# Redesigning a minibinder for a bacterial GGDEF domain

The surface this binder covered was a stretch of sheet flanked by helices and loops, with a hydrophobic middle and several acidic side chains toward its edges. It belonged to a bacterial GGDEF domain-containing protein, and the 82-residue minibinder met it mainly with its third helix. Every structure and binding outcome here was computed, and none was measured.

Target sequence: MNRRALDAHLERWTEQGRPFALLIFDIDKFKRVNDTYGHAMGDEVLKYLAASMLEVARKDDICCRFGGEEFVMLLPEMKRHDAFQLAERLRKKLESTTSPSGEVVTISIGIAMYPEDHLDSGELLEWQTMPV

Starting binder: MSELVREAAEFLASLLSQVSDDMTVEELKEFFREGERRFRERFGRTGDKRDRLALAILMARFLLFYAKSLREIEERERRARR

Predicted starting complex, target first:
């Protein structure tokens, strides 16, 4: 999914009053991957992350690469708890799997709900990622 | 960009500028929890749909910084124990 398609979905959903979860994440220490293994390997790691996103995504979920190493997921009609669980599944999947570089790569994730709802302190802590 | 969204972005940027390398895990947790609470209190009741979307994106980025900051502090503490 490219940025134009992402913007179109966001505009349509907000006009329709359709709720969704928004995840923004990036690859921890991605510069080190490029510096150590070269930019061709960095591109393979980005493809690996994108494939991993699609494996946890539902049919109607939107996956988009926003920047060089930043990714966005839009999770329509997903409740906050389920969005946190999906993000946790993605994070754990990456932690348990070897990337194309031969090393495990990890991600950090931020999440927000649209329309906004209450977050308790426990859910904020669930976004902690444990690096190698 | 609406004035409300600009104010919200400046509010969060100001909070992020206060994050320091010498915070403990508990201090960082409380700082971001309080920041989220203040953000929701001040900006969370807008009726404008485009503004609400922009605010959600800003909050997601704020929490992304929390996750990255927490990782950095935990890594620093692990190195210091060597």
């Amino acid at each position: 999914m490219n940025r134009r398609a992402l913007d179109a979905h966001l505009e349509r959903w907000t006009e329709q009053g359709r709720p969704f979860a928004l995840l923004i994440f990036d690859i921890d220490k991605f510069k080190r991957v490029n510096d150590t293994y070269g930019h061709a390997m960095g591109d393979e790691v980005l493809k690996y992350l994108a494939a991993s996103m699609l494996e946890v995504a539902r049919k109607d979920d939107i996956c988009c690469r926003f920047g060089g190493e930043e990714f966005v997921m839009l999770l329509p009609e997903m409740k906050r708890h389920d969005a946190f669980q999906l993000a946790e599944r993605l994070r754990k999947k990456l932690e348990s799997t070897t990337s194309p570089s031969g090393e495990v790569v990890t991600i950090s994730i931020g999440i927000a709900m649209y329309p906004e709802d209450h977050l308790d302190s426990g859910e904020l802590l669930e976004w902690q990622t444990m690096p190698v | 960009m609406s004035e409300l969204v600009r104010e919200a972005a400046e509010f969060l940027a100001s909070l992020l500028s206060q994050v320091s390398d010498d915070m403990t895990v508990e201090e960082l947790k409380e700082f971001f929890r309080e920041g989220e609470r203040r953000f929701r209190e001040r900006f969370g009741r807008t009726g404008d749909k485009r503004d609400r979307l922009a605010l959600a994106i800003l909050m997601a980025r704020f929490l992304l910084f929390y996750a990255k900051s927490l990782r950095e502090i935990e890594e620093r503490e692990r190195r210091a124990r060597r």

Each trial altered the binder and was compared with the baseline, the best design up to that point.

Trial 1. R71E reversed a charge on the third helix, where the arginine had formed a salt bridge with target D28 and a hydrogen bond with T106. The predicted verdict was a large loss, and the variant could not be placed on the target with confidence. A glutamate facing D28 probably turned attraction into repulsion.

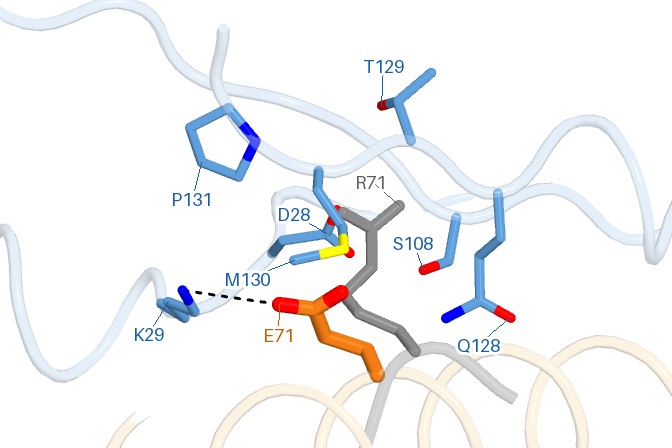
R71E near target D28, K29 and S108, with the old side chain gray, the new one orange and target residues blue. Only one of the repeated predictions is pictured each time, with dashes for its possible hydrogen bonds; a bond that most other predictions lack is treated as absent in the text.

Trial 2. R52N shortened a third-helix residue that had rested against target Y114. Predicted binding was judged far worse than the baseline's, and no reliable arrangement of the complex emerged. Asparagine may have lacked the reach or the charge needed here, though that contact hardly explained so large a drop.

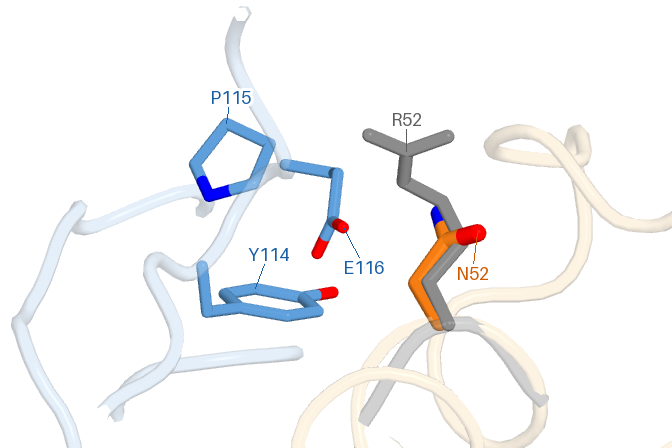
R52N, laid onto the earlier design's pose, beside target Y114, P115 and E116.

Trial 3. R40H replaced a second-helix arginine that had touched target H118 and paired with E116. Modelled binding improved, and this became the baseline. The histidine lay against target D117 and H118, while binder R52 gained a hydrogen bond to the backbone of P115. The compact ring may have fitted this loop well enough to outweigh the lost salt bridge.

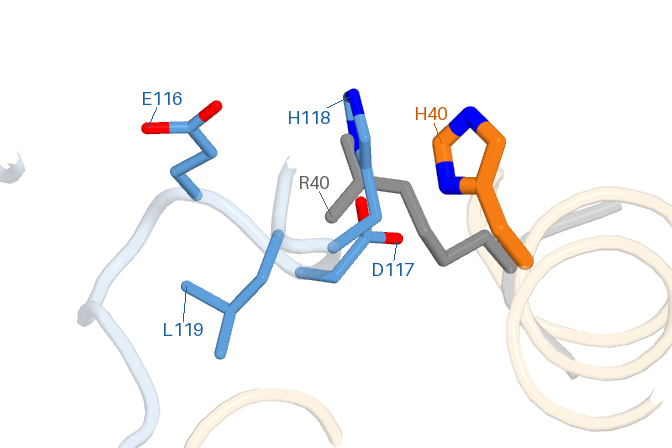
R40H with target E116, D117 and H118.

Trial 4. K68R exchanged one positive residue for another at a third-helix position that paired with target D26. The variant was probably the weaker binder and was dropped. Its arginine kept the salt bridge, and contacts even appeared elsewhere, so the interface offered no clear explanation.

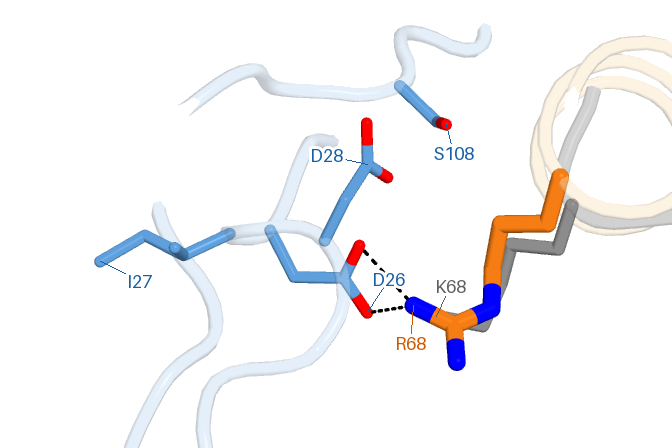
K68R with target D26, D28 and S108.

Trial 5. R78M removed a charge near the end of the third helix, where the arginine had no lasting contact with the target. The change was expected to make binding no different, and the baseline stayed. Methionine made no lasting contact either, suggesting that this position lay outside the interface.

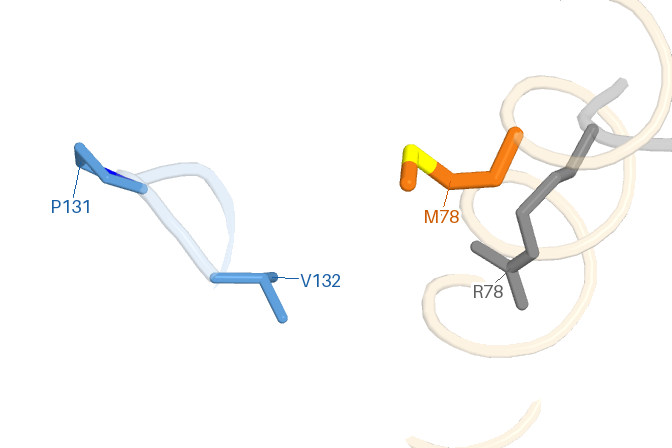
R78M with target P131 and V132.

Trial 6. E74I put a hydrophobic residue where a third-helix glutamate had grazed target M130 and P131. The computed verdict was neutral, and the change was not kept. Isoleucine settled against target T129, but this peripheral contact apparently added little.

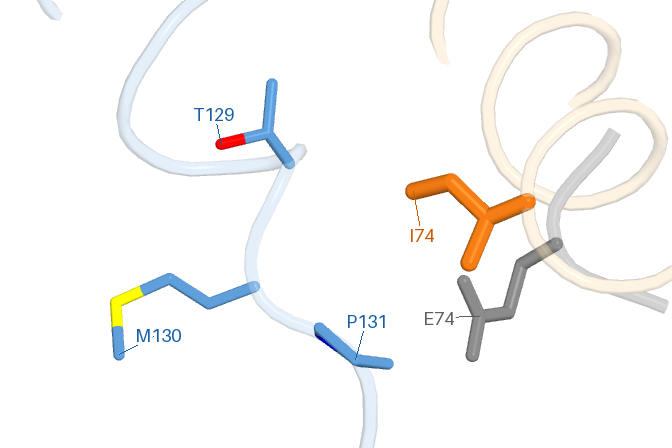
E74I with target T129, M130 and P131.

Trial 7. R50I replaced an arginine early in the third helix that only brushed target T14 in the baseline. Binding was predicted to be worse, so the baseline stood. Isoleucine brushed T14 too, leaving no local explanation. Farther away, binder L63 gained target Q128, while binder R61 and A67 lost their packing on I24 and S108, hinting at a shifted helix.

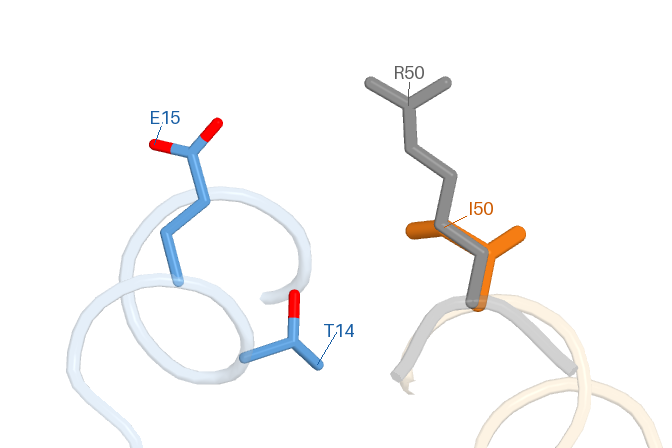
R50I with target T14 and E15.

Trial 8. I57F enlarged a third-helix residue that had sat against target L22 on the sheet. Predicted binding improved, and the change was carried forward. Phenylalanine retained target L22 and also reached L10, I24 and F66. Its broad ring probably filled a hydrophobic patch that isoleucine had only partly covered.

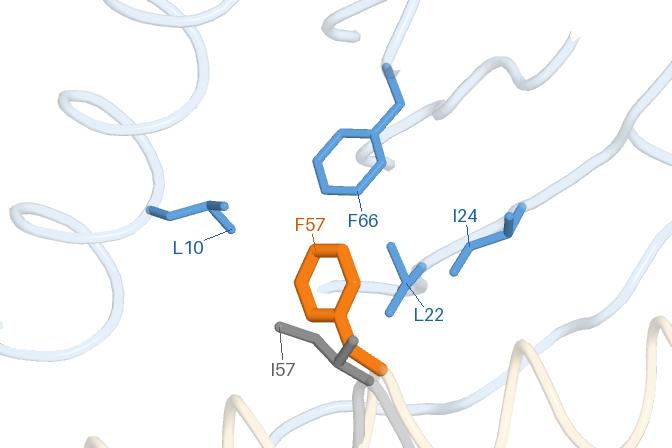
I57F among target L10, L22, I24 and F66.

Trial 9. L64Y, L70N and R71K came together on the third helix. The old residues had contacted target S108 and I109, T129, and D28, respectively. The variant was probably a far weaker binder, with no dependable fit to the target, and was discarded. Tyrosine's bulk, asparagine's poor helix propensity or lysine's shorter reach could each have contributed.

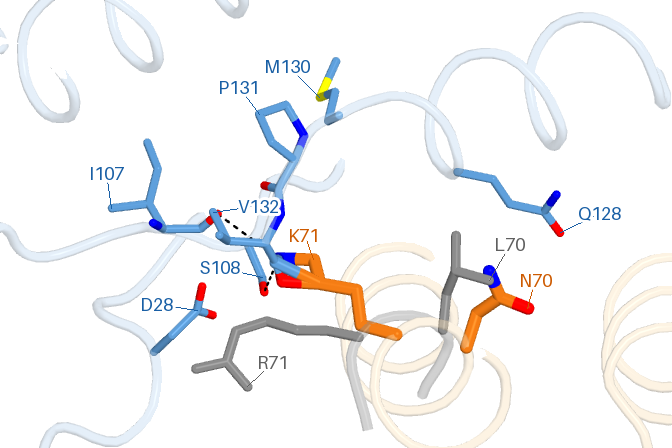
R71K and L70N near target D28, S108, Q128 and M130.

Trial 10. M1P, L64K and L70I were combined. The binder's first residue had no regular target contact, while L64 had touched target S108 and I109, and L70 had touched T129. Together they were expected to leave binding about the same, and none was kept. The lysine lay along target I24, F25 and S108 and formed salt bridges with D26 and E70, while binder K68 picked up D28. Neither the proline nor the isoleucine held on to the target, so gains and losses may have cancelled.

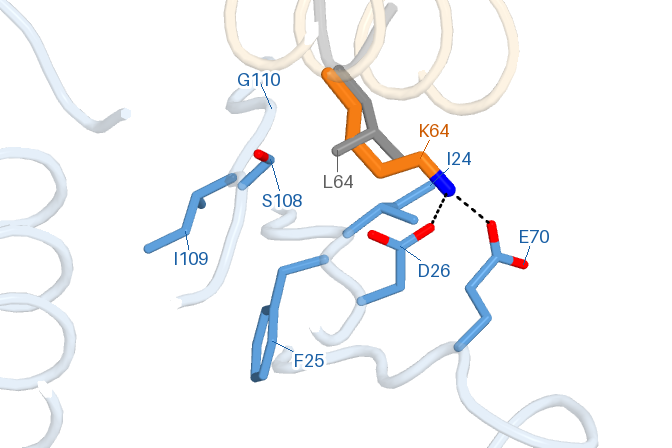
L64K with target I24, D26, E70 and S108.

Trial 11. R33Y, R50E and K68Y removed three positive charges. On the second helix, R33 had leaned on target L125; on the third, R50 had no persistent partner and K68 had paired with target D26. The predicted verdict was a large loss, with the binder's placement uncertain, and the set was dropped. Losing positive charge near an acidic surface was a plausible cause, but no single change could be blamed.

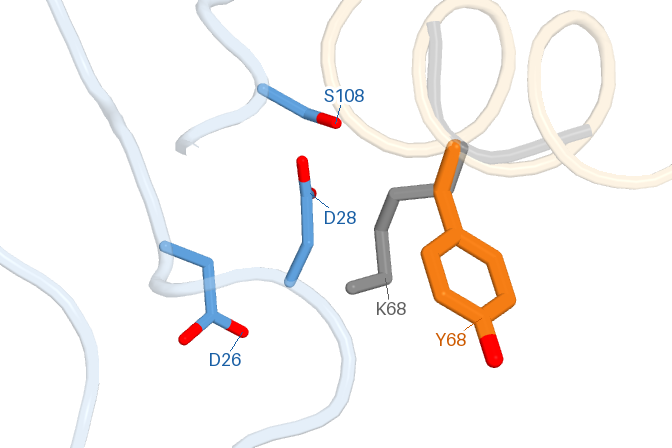
K68Y with target D26, D28 and S108.

Trial 12. L53F enlarged a third-helix leucine nestled among target L10, T14, F20 and Y114. Its computed binding was worse than the baseline's, and leucine stayed. The ring kept these contacts apart from T14, but binder F57 lost target L10. The two phenylalanines may have competed for space.

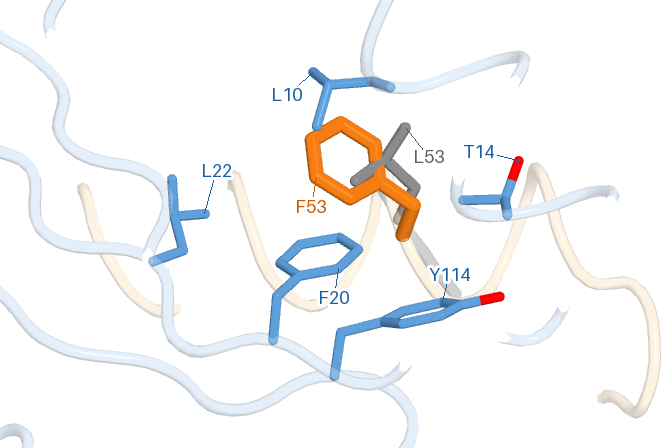
L53F among target L10, T14, F20 and Y114.

Trial 13. F57L replaced the ring that spanned target L10, L22, I24 and F66. Modelled binding was badly impaired, so phenylalanine remained. Leucine reached only L22, just as isoleucine had, and binder A60 lost its own contact with that residue. The patch seemed to need breadth as well as hydrophobicity.

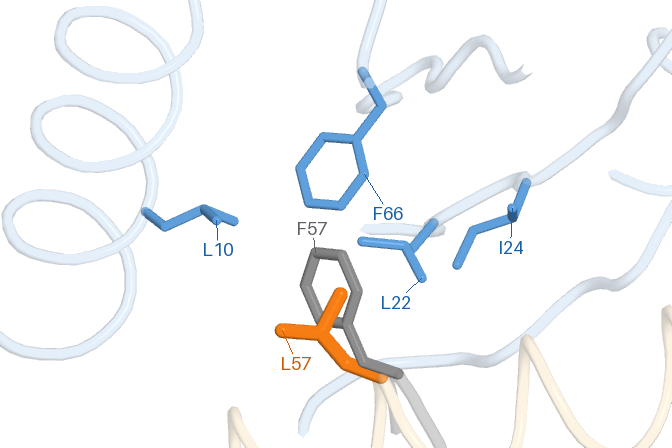
F57L among target L10, L22, I24 and F66.

Trial 14. L64S shrank the leucine that rested on target S108 and I109. The variant was probably the weaker binder and was set aside. Serine only skimmed target I24 and S108 through G110, likely leaving a gap over the sheet.

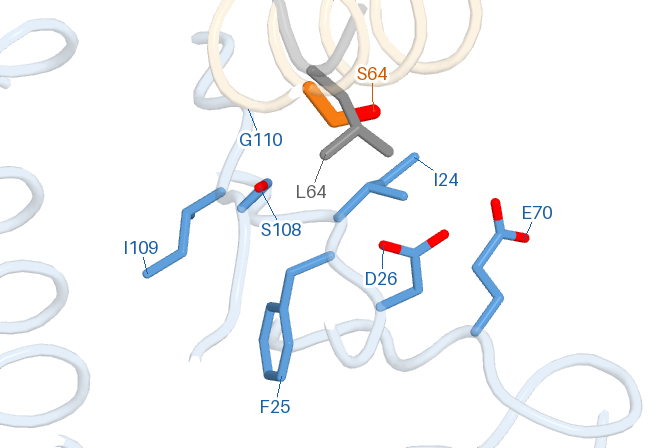
L64S with target I24, S108, I109 and G110.

Trial 15. L53T, L64M and R71S altered three points along the third helix. L53 had sat in the target's pocket around F20 and Y114, L64 on S108 and I109, and R71 had paired with D28. The set was expected to weaken binding and was not kept. Methionine packed against target I24, F25 and S108, but threonine and serine scarcely reached their old partners. Those two shortened side chains were the likely cost, though neither was tested alone.

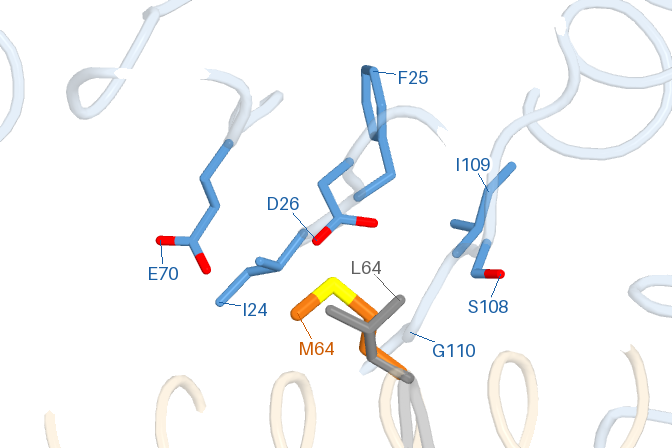
L64M with target I24, F25 and S108.

Trial 16. A67L added bulk where a third-helix alanine had lightly touched target S108, I109 and Q128. The computed verdict was a large loss, and alanine stayed. Leucine pressed on Q128, and contacts rearranged elsewhere, with binder A60 losing target L22 and binder R33 losing L125. The larger side chain may have wedged the helix out of position.

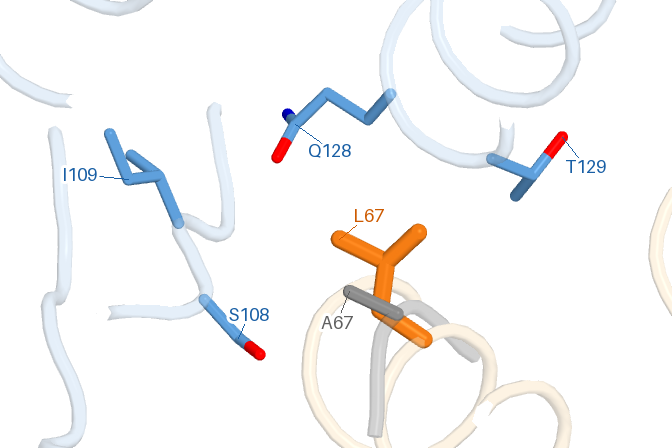
A67L with target S108, I109 and Q128.

Trial 17. E36A, K49P and L64K were made together. On the second helix, E36 had touched target L119 and S121. At the start of the third, K49 had touched target T14 and hydrogen-bonded with E15 and Y114, while L64 still lay on S108 and I109. Predicted binding was judged better, and all three changes entered the baseline. Alanine barely reached L119, and proline kept the backbone hydrogen bond to Y114. As in trial 10, binder K64 bridged target D26 and E70, and binder K68 gained D28. Those salt bridges may have helped, as may a proline steadying the helix's first turn, but the credit belonged to the set.

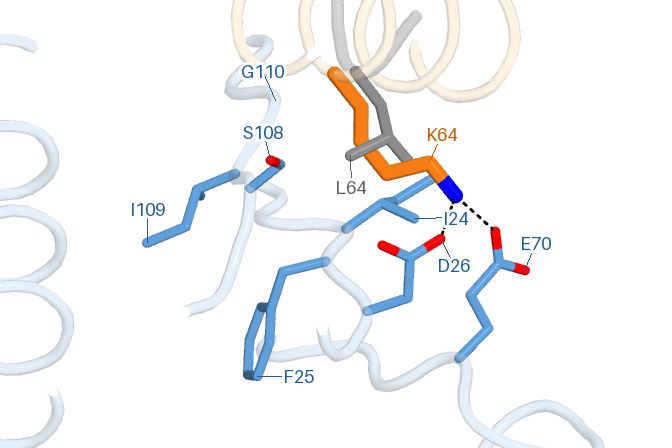
L64K with target I24, F25, D26 and E70.

Trial 18. K29W, R33W and K64S were combined. On the binder's second helix, K29 had touched target T129, and R33 had touched S121 and L124; K64 had paired with target D26 and E70. Modelled binding was severely impaired, no trustworthy complex emerged, and the baseline stood. Serine could not keep those salt bridges, and the tryptophans may have crowded the target's last helix, but their effects were not separable.

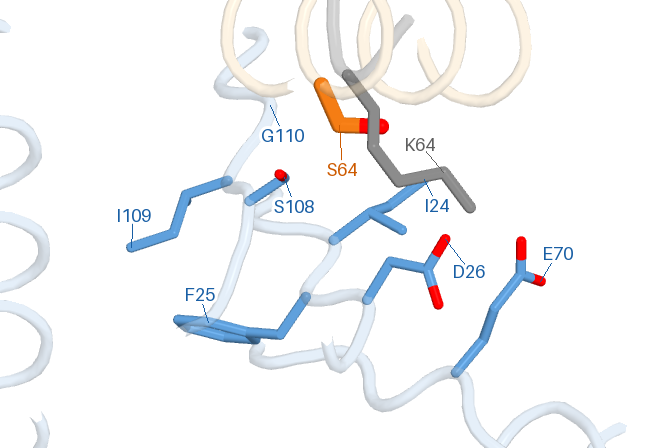
K64S with target I24, D26, E70 and S108.

The best design came from trial 17 and carried E36A, R40H, K49P, I57F and L64K. Its interface was modelled with confidence, and it was predicted to bind far better than the starting design.

Final binder: MSELVREAAEFLASLLSQVSDDMTVEELKEFFREGARRFHERFGRTGDPRDRLALAFLMARFLKFYAKSLREIEERERRARR

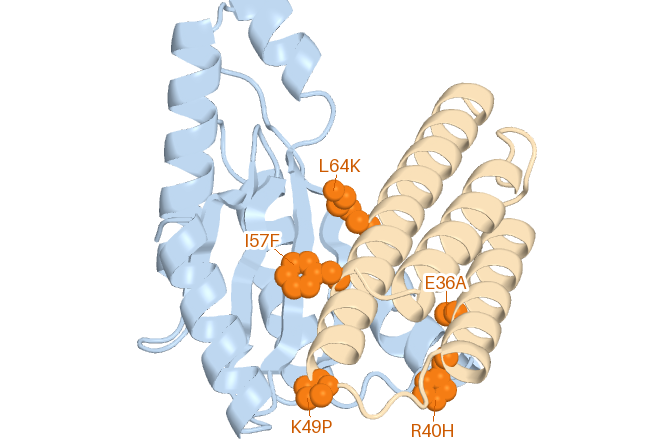
The final complex, with the target pale blue, the binder pale orange and side chains that differ from the start shown as orange spheres.

For this target, the predictions favored a helix with a closely fitted hydrophobic face: phenylalanine at binder position 57 over target L10, L22, I24 and F66, leucine at 53 against F20 and Y114, and a small alanine at 67 near S108. Position 64 suited a side chain long enough to pack on the sheet, either leucine or a lysine that also reached target D26 and E70. Binder K68 and R71 supplied positive charge opposite target D26 and D28, while binder R52 and H40 suited the loop running from target Y114 to H118.

The predictions argued against a negative charge at binder position 71, extra bulk at 53 or 67, and smaller side chains at 52, 57 or 64. Even arginine for lysine at 68 was disfavored, as was isoleucine at 50, while the changes at 74 and 78 made little predicted difference.